The target is Mini-ribonuclease 3 from Oscillospiraceae, a member of a family of RNA-processing enzymes. The site is a patch of helices and loops rich in arginine and lysine, and a 76-residue minibinder lays two helices across it.

Target sequence, possibly a single domain: MLEEIRKSFAGRFLKPSQYSALTLAYIGDCVYELYVRSYLIRQTDYKVNMLHKKATKFVCAKAQAEFYHKIEGMLTEEESAVFHRGRNTKSQPPKNANVSDYRIATGVEALIGYLYLKQEDSRLSQLMEYLFV

Starting binder: PAWLEGLSPKEQRRKLKRERKELRRDLRQLRREKKDNLAEARGDPEIYRQVRANFNEEIAAVKAGLAEVARLLAEQ

In silico complex, binder last:
């Protein structure tokens, strides 16, 4: 199903590395949340308000930074390079946000977007499992 | 800056030098990736221009970070 989405639309197809890091993070944010929501509905039959509360604990910048620290030692050179592209973007963090966490979170989203566009679904799932331990 | 708050001058200098080293490495990697991706895009002028713009924007961001680190180190 996700393969069909990646092929479905007319337009220019850049190679995954050719997209800007902010574009990679844009799609990676969605993919990351899909994993979180998929995990949560498998744990129990939570009501939707509880699903939202639990999801916030995984999708916030602090949680994404903690996730990165769990996986950083297993990243390939190629994967680490994409993470650093996202971390170094000119994004503006929300007011009162931890700037370091926000930069790391953007790096994580860029990495996930990259792996999604490369169709590295097994690798992506392997890394995402560390979010839930 | 917030990521330096509460640190001694010695600790701030250490973190600034570490950040400078990482940004210099990232800049070298970006320049290599720009070269490789532009070579792959040579057959399509519109893609070539887009790829160049994408990498140039990211390189500018890293250079701005290096300039900020240099400014902060000079204030030490």
């Amino acid at each position: 199903m996700l393969e069909e989405i990646r092929k479905s639309f007319a337009g220019r197809f850049l190679k995954p590395s050719q997209y800007s890091a902010l574009t990679l993070a844009y799609i990676g944010d969605c993919v990351y949340e899909l994993y979180v929501r998929s995990y949560l509905i498998r744990q129990t039959d939570y009501k939707v308000n509880m699903l939202h509360k639990k999801a916030t604990k995984f999708v916030c910048a602090k949680a994404q930074a903690e996730f990165y620290h769990k996986i950083e030692g297993m990243l390939t050179e190629e994967e680490s390079a994409v993470f650093h592209r996202g971390r170094n973007t000119k994004s503006q963090p929300p007011k009162n946000a931890n700037v370091s966490d926000y930069r790391i979170a953007t790096g994580v989203e860029a990495l996930i977007g990259y792996l999604y566009l490369k169709q590295e679904d097994s690798r992506l799932s392997q890394l995402m499992e560390y979010l839930f331990v | 800056p917030a990521w330096l708050e509460g640190l001694s001058p010695k600790e701030q200098r250490r973190k600034l030098k570490r950040e400078r080293k990482e940004l210099r490495r990232d800049l070298r990697q970006l320049r290599r990736e720009k070269k490789d991706n532009l070579a792959e895009a040579r057959g399509d002028p519109e893609i070539y221009r887009q790829v160049r713009a994408n990498f140039n924007e990211e390189i500018a961001a890293v250079k701005a970070g290096l300039a900020e680190v240099a400014r902060l180190l000079a204030e030490q």

All structures and binding outcomes here come from computation, not measurement. Each variant edits the binder and is compared with the parent sequence, the best design so far.

## Variant 1

What does E19D+L30F+A61L do?

Prediction: It is harmful. On helix 1, binder E19 forms salt bridges with target R87 and R103, and aspartate, one carbon shorter, loses both. The larger F30 and L61 touch more of the target but apparently cannot compensate, though no edit is tested alone.

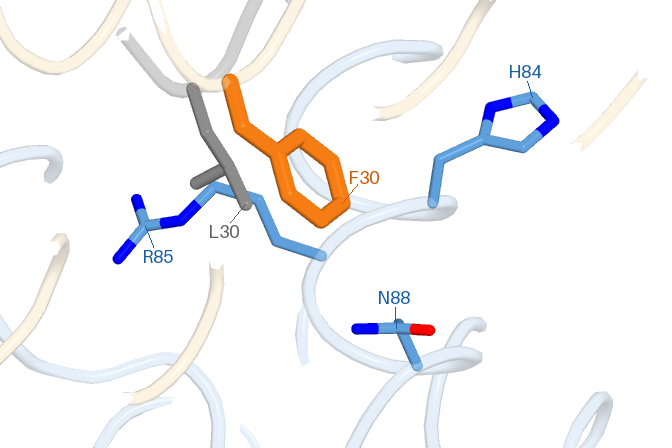
L30F beside target H84, R85 and N88, with the old side chain gray, the new one orange and target residues blue. Only one of the repeated predictions is pictured each time, with dashes for its possible hydrogen bonds; the description keeps to bonds found in a majority of the models.

## Variant 2

How does replacing three acids through D26N+E40Y+E46T turn out?

Prediction: The change is harmless, and the parent sequence stays. N26 keeps aspartate's hydrogen bond to target N88. Y40 and T46 rest against target K15 and R12 without the former salt bridges, suggesting those charge pairs are dispensable.

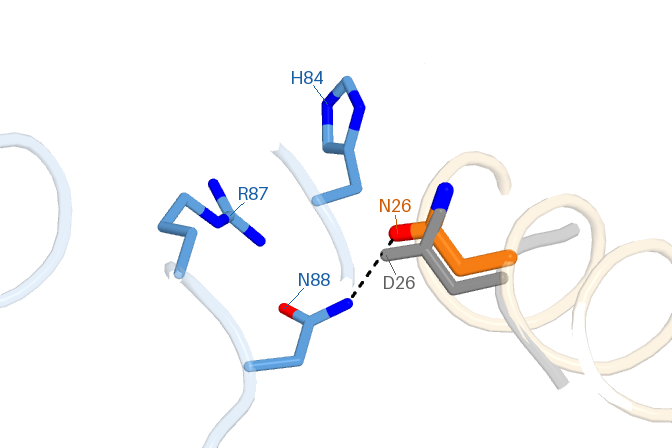
D26N with target H84, R87 and N88.

## Variant 3

What happens with two aromatic rings, E19W+N37Y?

Prediction: The pair is very harmful. In the parent sequence, E19 pairs with two target arginines and N37 hydrogen-bonds to target S17. Bulky rings may suit these polar spots poorly, but the variant cannot be placed reliably, so its contacts are unknown.

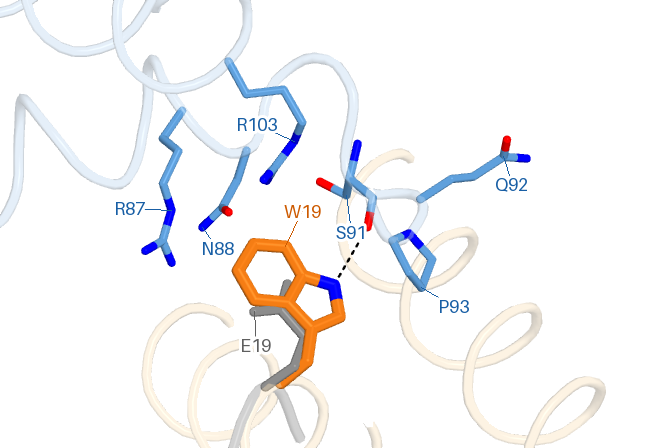
E19W with nearby target residues, including R87 and R103.

## Variant 4

Does A39E+E57Q change anything?

Prediction: These edits are neutral and are not kept. Neither position holds a lasting contact with the target before or after, which probably explains why their charges matter little.

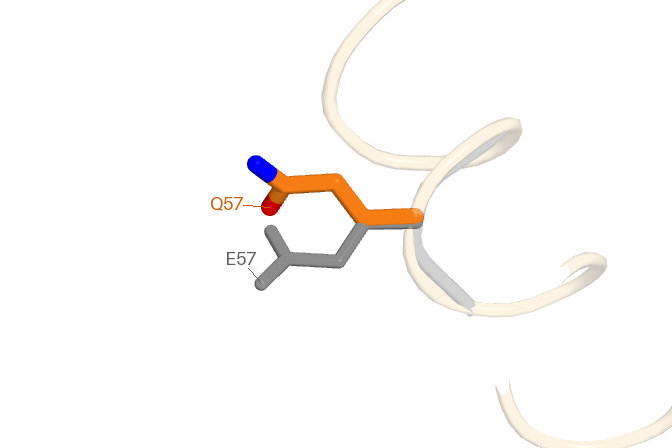
E57Q, with no target residue near enough to draw.

## Variant 5

What follows from D26R+A41N?

Prediction: The effect is severely harmful. Binder D26 had touched target H84 and N88, while A41 only grazed target Q18. No dependable arrangement emerges for the variant. A long, positive side chain near target R87 is a plausible cause, although A41N may contribute.

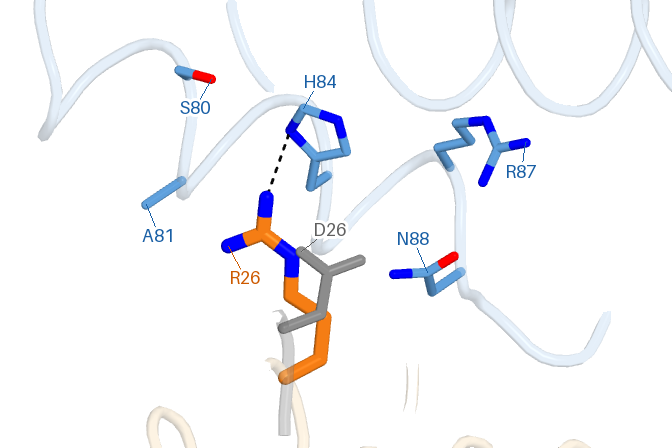
D26R among target S80, A81, H84, R87 and N88.

## Variant 6

How does E19D+I47D+E58I fare?

Prediction: It is strongly harmful. The edits shorten E19, put a charge where I47 lay against target R12 and L14, and remove the E58 carboxylate that engaged target R85 and the A21 backbone. Any could matter, and the new complex is too uncertain to tell.

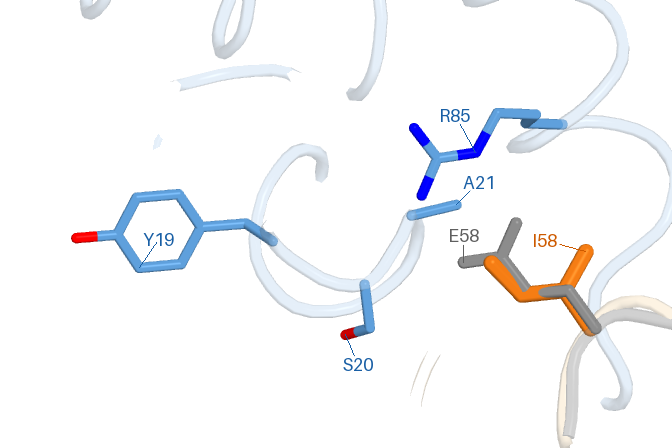
E58I overlaid on the parent's pose, with target Y19, S20, A21 and R85.

## Variant 7

What does A61D+G65N do on helix 2?

Prediction: The pair is helpful, and this becomes the parent sequence. Where A61 simply touched target K90, D61 also meets T89 and hydrogen-bonds to the K90 backbone. N65 bonds to the backbone of target N88, which glycine left unengaged. Binder D26 also gains links to target H84 and R87. Polar side chains seem well matched to this exposed backbone.

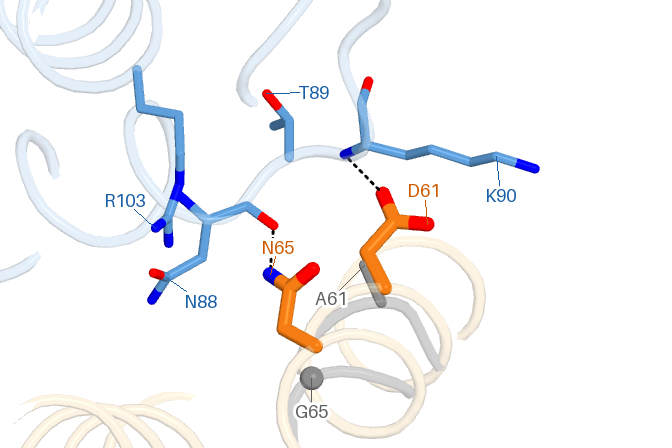
A61D+G65N with target N88, T89, K90 and R103.

## Variant 8

What comes of E19A+E33P+F55Q?

Prediction: Together they are harmful. A19 cannot form the two arginine salt bridges, and Q55 loses the ring's contact with target R85. P33 gives up only a faint contact, but proline may also distort helix 1.

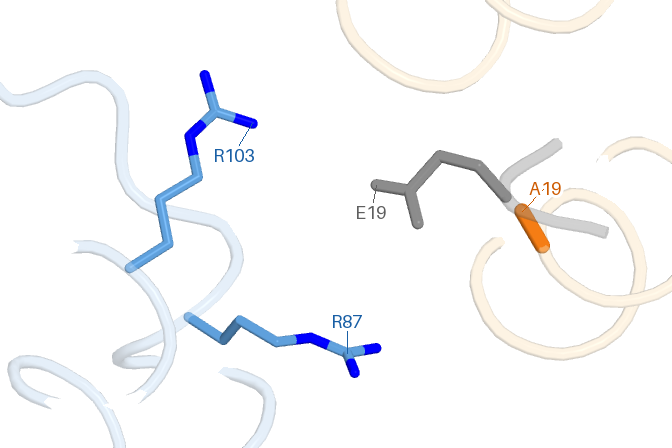
E19A with target R87 and R103.

## Variant 9

Where does E19F+E33Q+I47F lead?

Prediction: This combination is harmful. F47 still lies against target R12 and L14, and position 33 remains marginal. The clearest change is at F19, which merely brushes target R87 and R103, suggesting that bulk cannot replace charge pairing there.

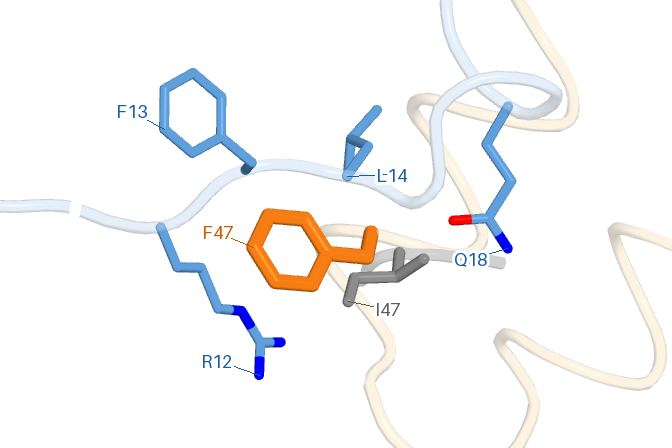
I47F with target R12, F13, L14 and Q18.

## Variant 10

How does the binder respond to A2E+E22M+F55Y?

Prediction: The edits are helpful, and all three carry forward. Loop position 2, previously unengaged, now hydrogen-bonds to target N98 and the V99 backbone. M22 trades a salt bridge with target R87 for packing against H84 and R87. Y55 keeps its ring on target R85, while its added hydroxyl allows a bond to the S17 backbone. Each could share in the gain.

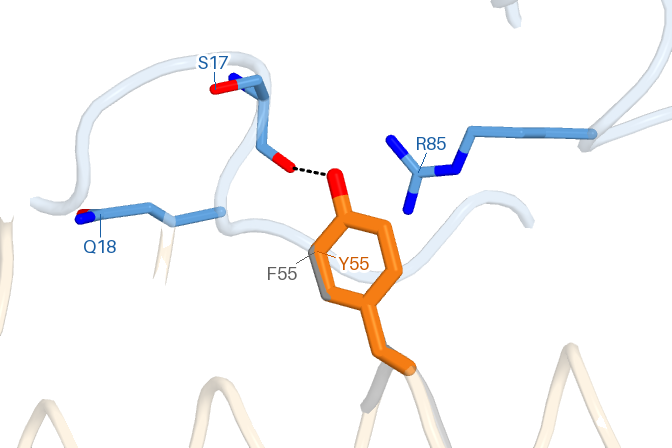
F55Y with target S17, Q18 and R85.

## Variant 11

What is the effect of E33L+E57Q+R71E?

Prediction: It is helpful, giving a new parent sequence. The edited residues' own contacts do not explain why: position 33 still only skims target A81 and R85, and the other two stay off the target. The benefit may be indirect, since binder E2 gains a bond to the target S100 backbone, binder Q29 meets target A81, and binder E68 pairs with target K90.

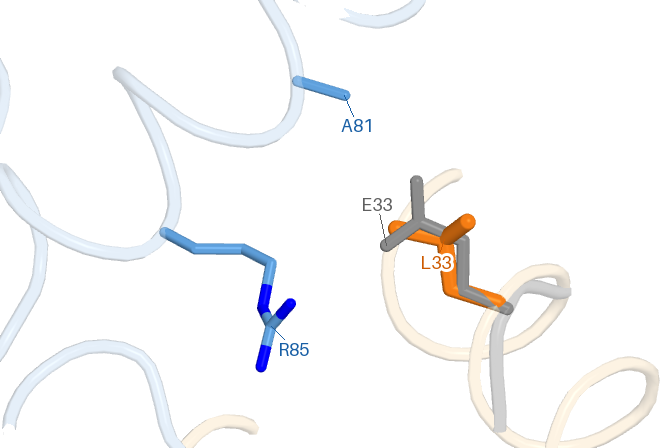
E33L with target A81 and R85.

## Variant 12

What about A41P+D61N?

Prediction: This pair is harmful. N61 still touches target K90 but loses the backbone hydrogen bond and the T89 contact. P41 drops a light contact with target Q18 and may disturb its helix, so the missing carboxylate cannot take sole blame.

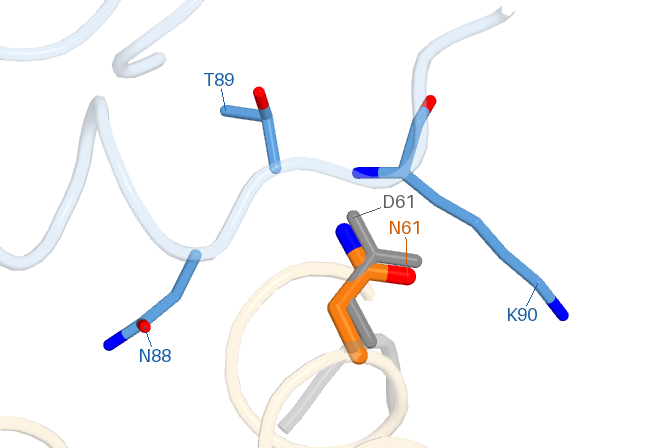
D61N with target N88, T89 and K90.

## Variant 13

How does E2K+E19R+E40I play out?

Prediction: The result is harmful. K2 loses the bonds to target N98, V99 and S100, and I40 loses the salt bridge to target K15. R19 puts a positive charge beside target R87 and R103, probably turning attraction into repulsion.

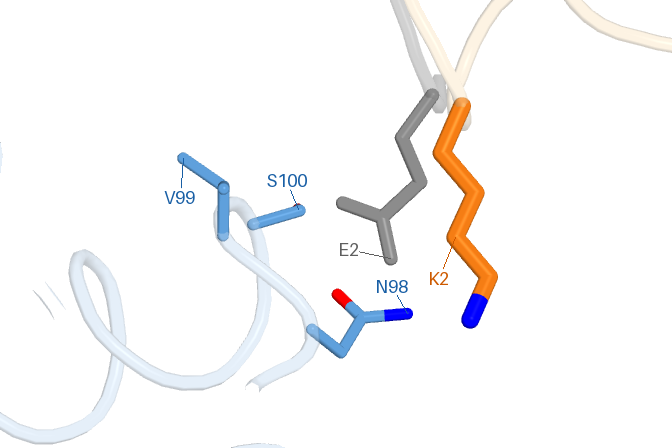
E2K with target N98, V99 and S100.

## Variant 14

Do the substitutions D61E+N65D+E68Q matter?

Prediction: They are harmful. E61 preserves aspartate's contacts, but D65 exchanges the bond to the target N88 backbone for a salt bridge with R103, and Q68 releases target K90. The new charge pair apparently does not repay those losses.

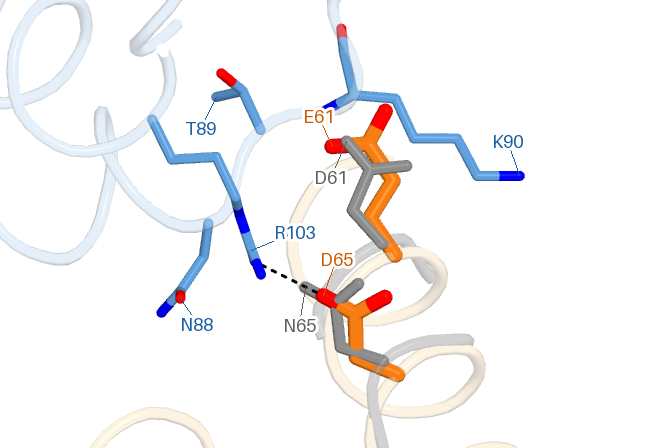
D61E+N65D with target N88, T89, K90 and R103.

## Variant 15

What does L30I+E40L+I47V bring?

Prediction: The set is harmless but no advance, so it is left behind. I30 touches target R85 less than leucine did, V47 keeps the contacts with target R12 and L14, and L40 leans on target K15 without a salt bridge. These positions appear to allow some latitude.

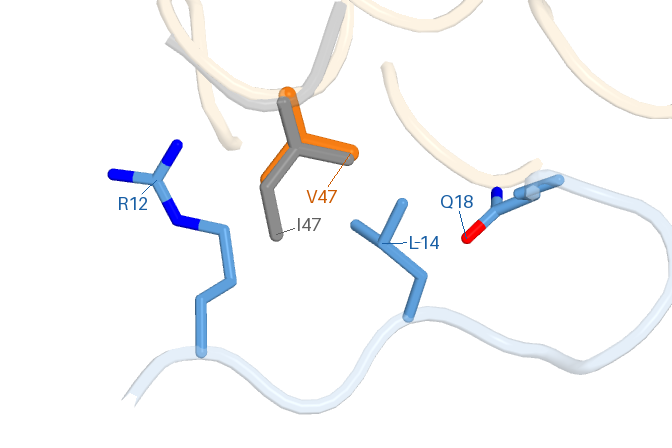
I47V with target R12, L14 and Q18.

## Variant 16

How does E40I+V51R+N54R compare?

Prediction: It is very harmful. R51 still touches target Q18, but R54 loses asparagine's bond to the Q18 backbone and its contact with S20. I40 forfeits the target K15 salt bridge, a loss tolerated earlier. Suspicion therefore falls on the two arginines, which bring bulk and positive charge to a basic site.

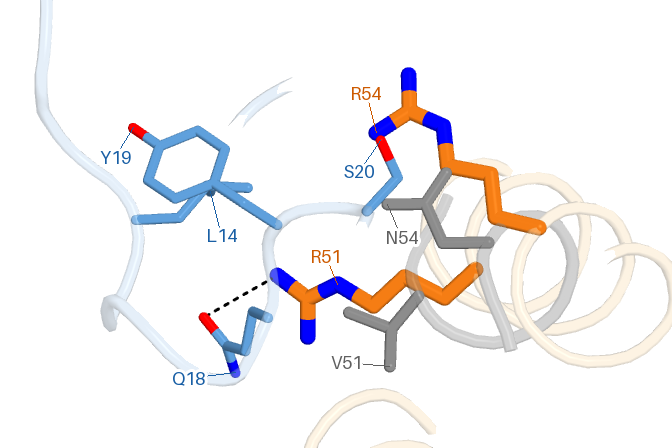
V51R+N54R with target L14, Q18, Y19 and S20.

## The final design

The best design is variant 11, which carries A2E+E22M+E33L+F55Y+E57Q+A61D+G65N+R71E and is predicted to bind far better than the start.

Final binder: PEWLEGLSPKEQRRKLKRERKMLRRDLRQLRRLKKDNLAEARGDPEIYRQVRANYNQEIADVKANLAEVAELLAEQ

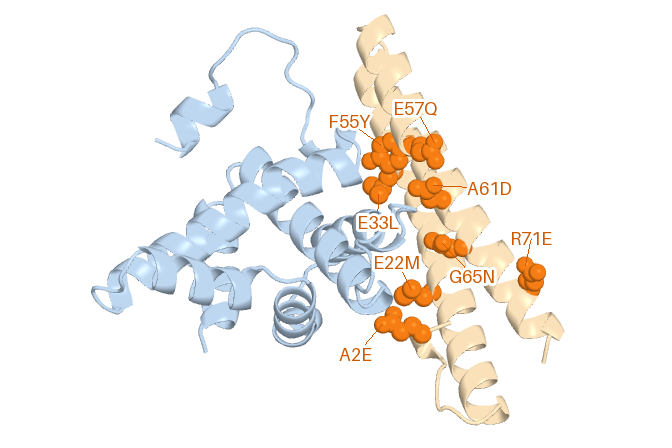
The final complex, with the target pale blue, the binder pale orange and side chains that differ from the start as orange spheres.

The predictions favor acids placed within reach of the target's positive charges: binder E19 between R87 and R103, E58 at R85, and E68 at K90. Every variant replacing E19 fares worse, though always alongside other edits. They also favor side chains that hydrogen-bond to the target's backbone, namely binder E2, N54, Y55, D61 and N65. Small polar residues suit binder positions 26 and 37, while M22, L30, I47 and V51 supply nonpolar packing. The salt bridges from positions 40 and 46 appear optional.

With the caution that edits come in groups, the predictions argue against positive side chains at binder positions 2, 19, 26, 51 and 54, large rings at 19 and 37, and proline within helix 1.